# Tuning a nanobody against a U-box domain

The target, from a eukaryotic U-box domain-containing protein: EPPDDFFCPITTEVMSEPVMAADGQSYERSAIERWLATKSTSPLTGEALENTGLFPNYSLRRMIRQWQE

The starting binder, a nanobody (VHH): EVQLVESGGGVVQPGGSLRLSCAASGFALSNAFSYWYRQAAGIERELIASISRRGTTIYVDSVKGRFTISRDNSENTMYLQMNSLRAEDTGLYYCTAVLMTEDSDGIQNFDVYWGQGTLVTVSS

Computed backbone of the complex, before any changes:
């Protein structure tokens, strides 16, 4: 079973391209990009994000890919 | 038609408990992000608890340890159990759902639905 941290909070599926948002949480890139197109809040907390920047989470991506192998 | 209907509000003494319900129709709560918000007089509406599609729950610090959000997918109803209530918890409580949809081009959209609110009054 994959660890809970590997699942995107938006899609509920294991992430293939995890990116970190300003709330410190990782999401599937395509899903969080769509969320931020109309909102500036965290999907998980509902709080306003300081910014809408997204940064690849390479450590998490590596762990996910290692688990899937 | 999508509807969210809250119930369970009322008057309670400090330290008391209430359980709020949010019954959904027109969509399955398992396909939505679900939230409880509250609004005290003269203050902007604030998020207090959330439950993700996977069942992960998040709370703001002011309610953590006292409130529990839960979801019963077979009843298509979300709950907020409120314990150790304080005067500062007084307000109008709303449930909200963000439903992910996909248009004919395969583009995801996030539509927001609100209930009408249920009033909670904590007073002696």
């Amino acid at each position: 079973e994959p660890p809970d941290d590997f699942f995107c909070p938006i899609t509920t599926e294991v992430m293939s391209e995890p990116v970190m948002a300003a709330d410190g949480q990782s999401y599937e890139r395509s899903a969080i990009e769509r969320w931020l197109a109309t909102k500036s809040t965290s999907p998980l907390t509902g709080e306003a994000l300081e910014n809408t920047g997204l940064f690849p989470n390479y450590s998490l991506r590596r762990m996910i890919r290692q688990w899937q192998e | 038609e999508v509807q969210l209907v809250e119930s369970g509000g009322g008057v309670v003494q400090p330290g008391g408990s209430l359980r709020l319900s949010c019954a959904a129709s027109g969509f399955a709560l398992s396909n939505a992000f679900s939230y409880w918000y509250r609004q005290a007089a003269g203050i902007e509406r604030e998020l207090i608890a959330s439950i993700s599609r996977r069942g992960t729950t998040i709370y703001v610090d002011s309610v953590k340890g006292r409130f529990t959000i839960s979801r019963d997918n077979s009843e298509n109803t979300m709950y907020l159990q409120m314990n150790s209530l304080r005067a500062e918890d007084t307000g109008l409580y709303y449930c909200t759902a963000v439903l992910m949809t996909e248009d004919s081009d395969g583009i995801q959209n996030f539509d927001v639905y609100w209930g009408q609110g249920t009033l909670v009054t904590v007073s002696s």

The site combines two target loops, F7 to T12 and K39 to E47, with the helical residues D4, S30, A31, R34 and W35. It offers nonpolar side chains such as I10, W35 and L44, accessible backbone groups, and several charges.

Both the structures and the shifts in binding come from computer modelling of the interface, not from experiment. Numbering runs sequentially along each chain, without an antibody scheme. Each candidate alters the working design, the best binder so far.

## 1. F110->D

Aspartate replaces a phenylalanine in CDR3. The starting binder cannot be placed reliably on the target, so the ring's partners are unknown. Predicted affinity is lower. The candidate has no dependable placement either, leaving the loss unexplained.

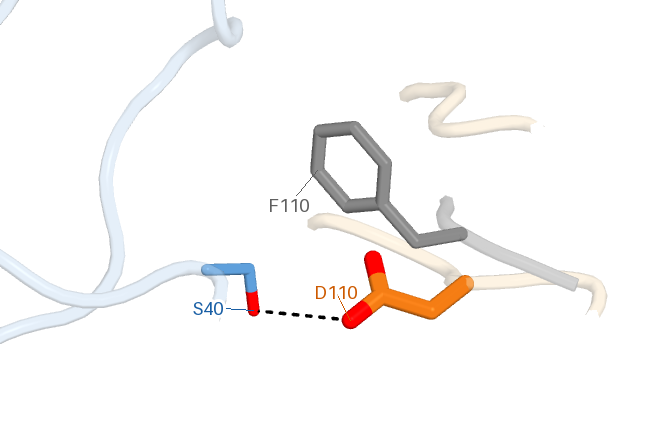
F110->D near target S40, with the old binder laid onto the new pose; close-ups show the old side chain in gray, the new in orange and target residues in blue. Dashes in these pictures mark polar contacts in a single prediction; only those that persist from model to model count as bonds in the text.

## 2. R53->Y

A CDR2 arginine with no established contacts becomes tyrosine, trading positive charge for an aromatic ring. The change is predicted to diminish binding. With the complex still uncertain, no particular interaction can be blamed.

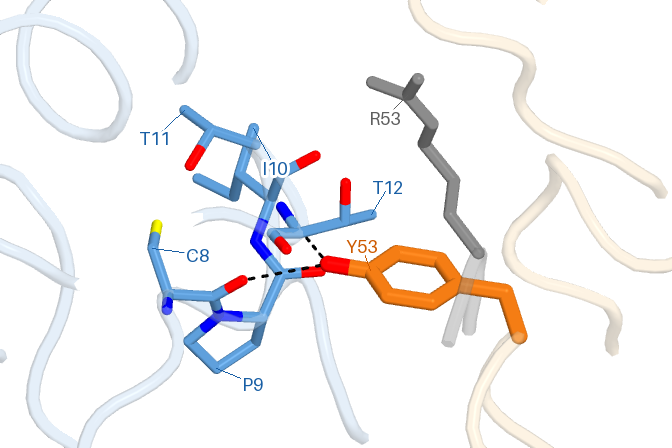
R53->Y beside target residues C8 to T12.

## 3. Y35->M

In CDR1, flexible methionine takes the place of a tyrosine whose partners are undefined. Predicted affinity falls. The ring or its hydroxyl may matter, but there is no trustworthy structure to say how.

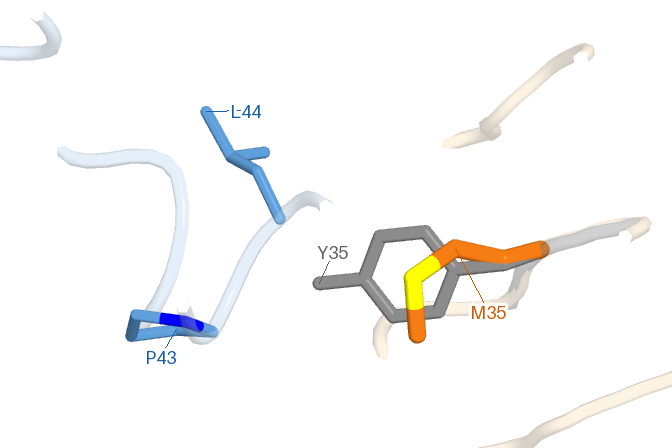
Y35->M with target P43 and L44, the old binder overlaid on the new pose.

## 4. R54->H/V98->F

Histidine replaces a CDR2 arginine, and phenylalanine a CDR3 valine. Neither old residue has assignable contacts. The pair gives lower predicted affinity. The binding mode remains unresolved, and the two effects cannot be separated.

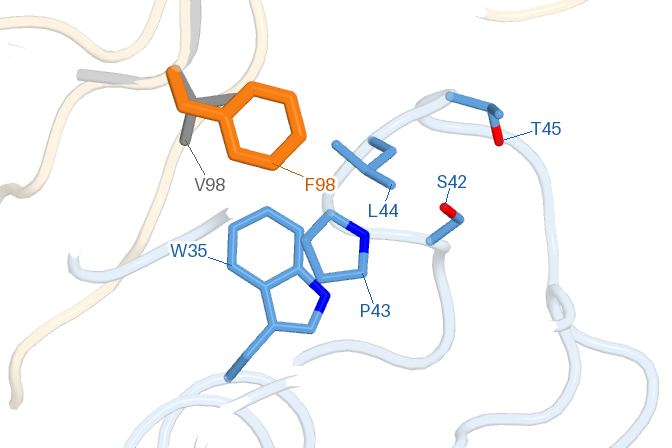
V98->F with target W35 and S42 to T45, the old binder overlaid on the new pose.

## 5. R54->H/Q108->Y

The same histidine now accompanies a tyrosine in place of CDR3 glutamine, again with the original contacts unknown. Binding is predicted to weaken, and no reliable complex emerges. R54->H is common to this loss and the previous one, though it is not tested alone.

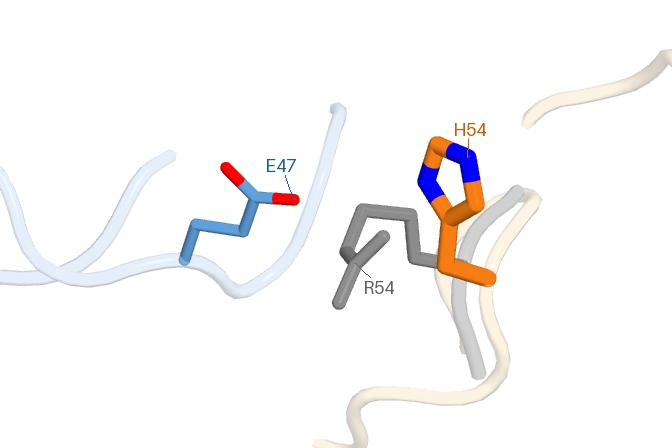
R54->H near target E47, the old binder overlaid on the new pose.

## 6. Q108->Y/V112->D

The tyrosine is paired instead with aspartate for a valine, also in CDR3. Neither outgoing residue has known partners. Predicted affinity is far higher, and this candidate becomes the working design.

The binder now takes a definite position. Its Y108 lies against target T11, A31 and R34 and hydrogen-bonds through its backbone to R34, while D112 forms a salt bridge with target K39. A broad ring and a complementary charge plausibly anchor CDR3 together, although neither can be credited alone.

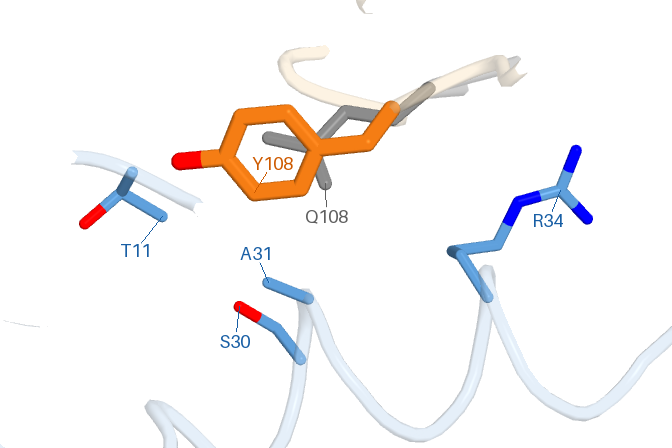
Q108->Y among target T11, S30, A31 and R34.

## 7. F33->H/Y35->A

Two CDR1 aromatics are replaced. F33 rests against target I10, W35 and P43, while Y35 touches T45 and G46 and hydrogen-bonds to the P43 backbone. The changes are predicted to diminish binding.

H33 contacts target P43 and L44 and bonds to their backbones, and binder Y108 reaches target S30, but A35 makes no lasting contact. The new polar interactions probably fail to repay the lost aromatic packing.

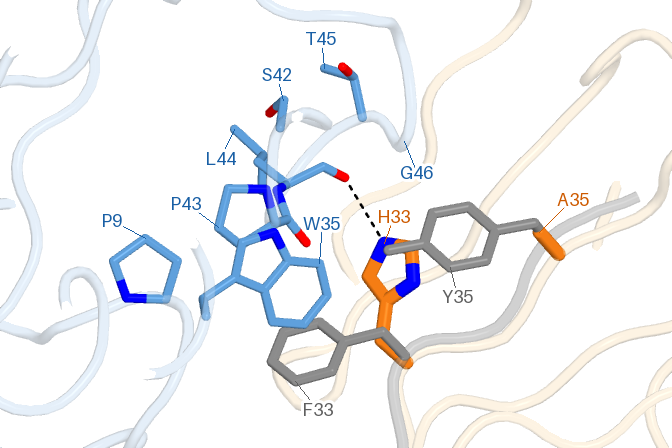
F33->H/Y35->A with target P9, W35 and S42 to G46.

## 8. F33->Y/S50->A

F33, seated against target I10, W35 and P43, gains a hydroxyl. S50 in CDR2, which touches target T45 and hydrogen-bonds to the L44 backbone, loses one. Predicted affinity is far lower.

The binder can no longer be placed with confidence. Adding a polar group at a nonpolar patch and removing a hydrogen-bonding group elsewhere could each contribute.

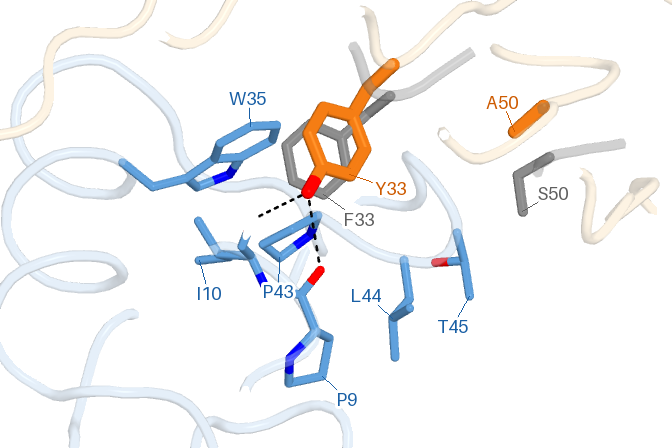
F33->Y/S50->A with target P9, I10, W35 and P43 to T45.

## 9. S52->R/Y108->L

S52 in CDR2, which only grazes target L44, becomes arginine. Y108, lying against target T11, A31 and R34, becomes leucine. Predicted binding drops sharply.

R52 meets target L44, and L108 keeps the tyrosine's contacts except T11. Elsewhere, binder S50, R54 and T56 lose their packing against target T45, F7 and L44, respectively, suggesting that the long arginine displaces its CDR2 neighbors.

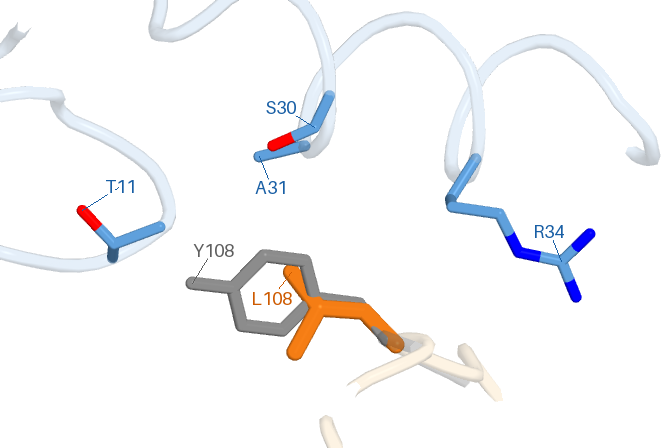
Y108->L with target T11, S30, A31 and R34.

## 10. Y35->S/Y108->L

Leucine again replaces the ring beside target T11, A31 and R34, while serine replaces Y35, the partner of target P43, T45 and G46. Predicted affinity is lower.

S35 has no persistent contact, and L108 again misses T11. Binder I58 leaves target L44, and the S50 hydrogen bond moves from the L44 backbone to that of T45. The smaller residues probably cover too little surface. The milder loss than in candidate 9 hints that R52 carries a cost of its own.

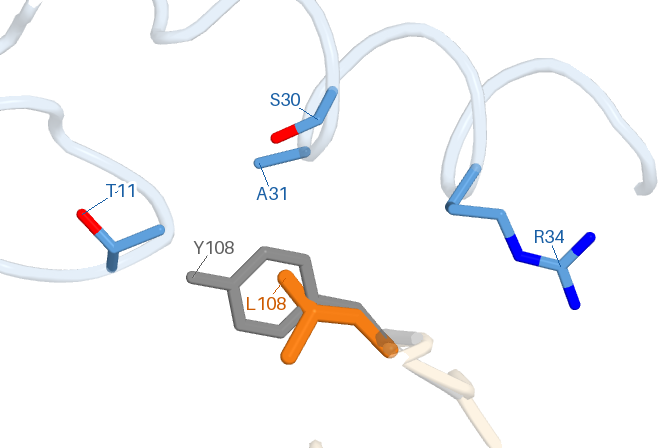
Y108->L beside target T11, S30, A31 and R34.

## 11. I58->H/V98->T

Two nonpolar residues turn polar: I58 in CDR2, which touches target L44 and T45, and V98, which touches target W35. The pair is predicted to boost binding and is carried forward.

H58 lies against target T45 and E47 and hydrogen-bonds to E47, while T98, similar in shape to valine, stays on W35. Binder Y108 gains target S30, S50 shifts its bond from L44 to T45, and Y35 loses its P43 bond and T45 contact. Reaching E47 may explain the gain, but neither change is isolated.

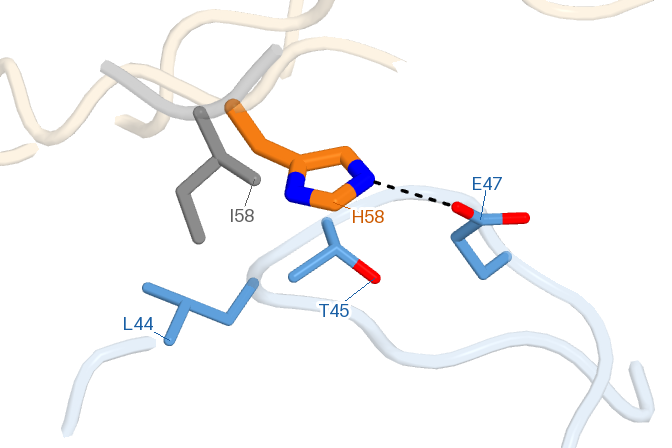
I58->H with target L44, T45 and E47.

## 12. H58->Q

Glutamine replaces the histidine that touches target T45 and bonds to E47. This candidate has lower predicted affinity.

Q58 retains only T45, although binder S50 recovers its bond to the target L44 backbone. Polarity alone seems insufficient: in this setting, the histidine ring is apparently better placed to engage E47.

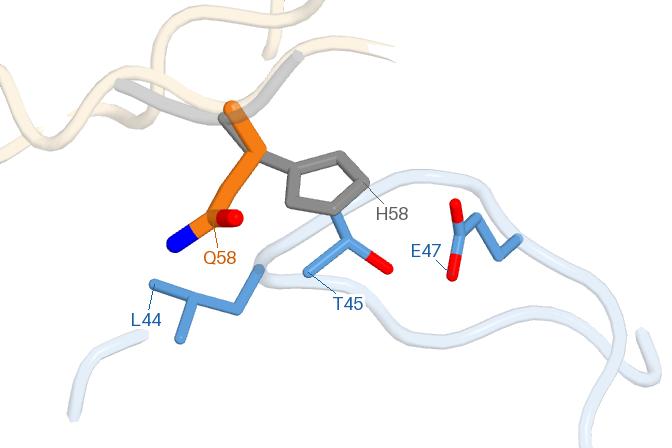
H58->Q with target L44, T45 and E47.

## 13. S50->L/T98->W

Two small residues grow. S50 touches target T45 and bonds to its backbone, and T98 sits against target W35. The changes are predicted to diminish binding greatly.

No dependable complex remains. Leucine cannot supply serine's side-chain hydrogen bond, and either bulky replacement might crowd the interface.

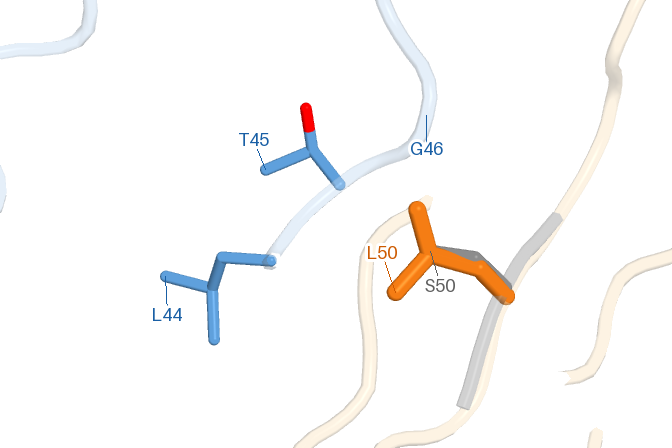
S50->L with target L44, T45 and G46, the candidate overlaid on the earlier design's pose.

## 14. F33->Y/Y108->F

A hydroxyl is added to F33, beside target I10, W35 and P43, and removed from Y108, beside target T11, S30, A31 and R34. Predicted affinity is much lower.

F108 preserves the tyrosine's contacts. Y33 touches target P9, I10 and P43 and bonds to the P9 and I10 backbones, but leaves W35. Together with candidate 8, this points to Y33 as the likelier cause, without proving it.

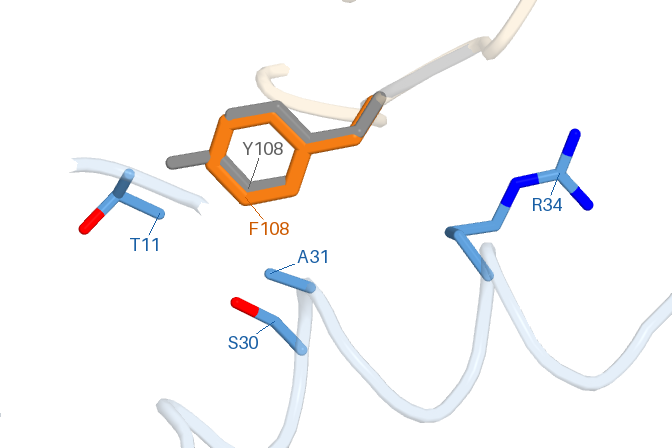
Y108->F with target T11, S30, A31 and R34.

## 15. M100->V

A CDR3 methionine resting on target I10 gives way to the shorter valine. Predicted affinity is higher, and the change joins the working design.

V100 only brushes I10, but binder F33 adds target P9 and L44, and Y35 regains its bond to the P43 backbone. Meanwhile H58 loses its bond to target E47, and Y108 its packing against S30 and R34. The smaller side chain may let CDR1 settle more snugly, outweighing those losses.

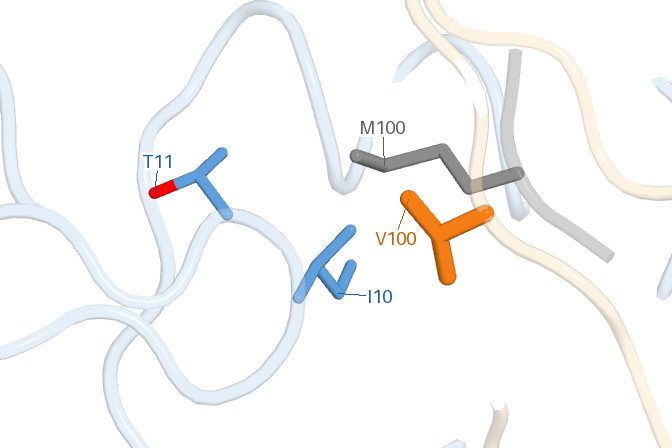
M100->V next to target I10 and T11.

## 16. H58->A/Y108->H

Alanine replaces H58, now simply resting against target T45 and E47. Histidine replaces Y108, which touches target T11 and A31 and bonds through its backbone to R34. Predicted affinity is essentially unchanged, and the working design stays.

A58 keeps T45, and H108 keeps T11 and the R34 bond. Binder E102 also approaches the like-charged target E13. These contacts do not readily explain the even result, though H58 may matter less once its hydrogen bond is gone.

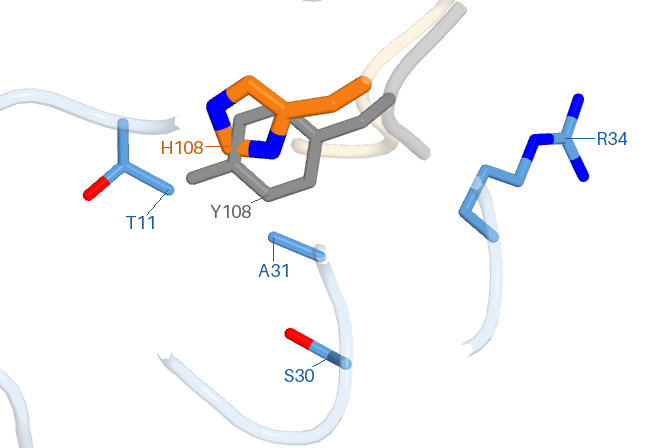
Y108->H with target T11, S30, A31 and R34.

## 17. S50->N

Asparagine replaces S50, which in the working design touches target T45 and bonds to the L44 backbone. The change is predicted to diminish binding.

N50 preserves both interactions, but binder F33 loses target L44, and Y35 loses its P43 bond and T45 contact. The extra bulk probably nudges this target loop away from CDR1.

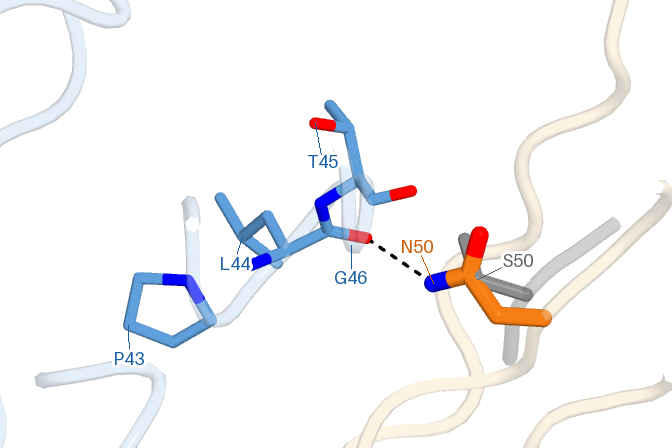
S50->N beside target P43 to G46.

## 18. T98->L/N109->W

In CDR3, T98, against target W35, becomes leucine, and N109, hydrogen-bonded to target R34, becomes tryptophan. Predicted affinity declines.

L98 touches target W35 and K39, and W109 lies against R34 without the hydrogen bond. The salt bridge from binder D112 to K39 disappears, perhaps because leucine intrudes. Added nonpolar contact seems a poor exchange for these polar links.

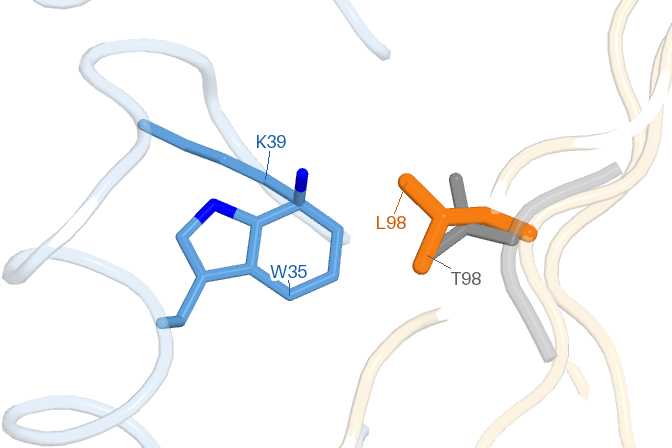
T98->L with target W35 and K39.

## What the target wants from a binder

The best design is candidate 15, which carries I58->H/V98->T/M100->V/Q108->Y/V112->D. Its interface is confidently modelled, and its predicted affinity is far higher than that of the start.

Its sequence: EVQLVESGGGVVQPGGSLRLSCAASGFALSNAFSYWYRQAAGIERELIASISRRGTTHYVDSVKGRFTISRDNSENTMYLQMNSLRAEDTGLYYCTATLVTEDSDGIYNFDDYWGQGTLVTVSS

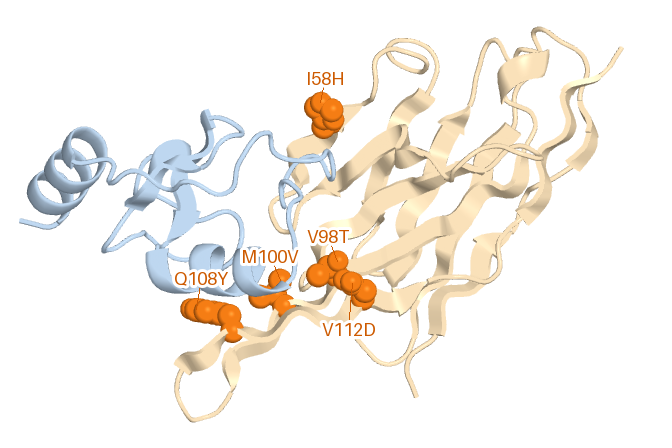
The whole final complex, with the target in pale blue, the binder in pale orange and side chains that differ from the start as orange spheres.

The predictions favor a CDR3 that combines a ring at 108, near target T11 and A31, with aspartate at 112, opposite K39. Binder N109 hydrogen-bonds to target R34, and F110 covers I10, R34 and W35. In CDR1, they favor phenylalanine at 33 for the nonpolar patch around target I10, W35 and P43, and tyrosine at 35 to reach the P43 backbone. In CDR2, R53 bonds to the target I10 backbone and R54 pairs with D4, while histidine at 58 appears helpful mainly when it can bond to E47.

Between these anchors, compact binder residues fare best: serine at 50, threonine at 98 and valine at 100. The predictions disfavor bulk at 50, 52 or 98, a polar ring at 33, and loss of the aromatics at 35, 108 and 110 or the arginines at 53 and 54, although several of these preferences rest on paired changes. Throughout, a side chain's effect on its neighbors appears to count alongside the contacts it makes itself.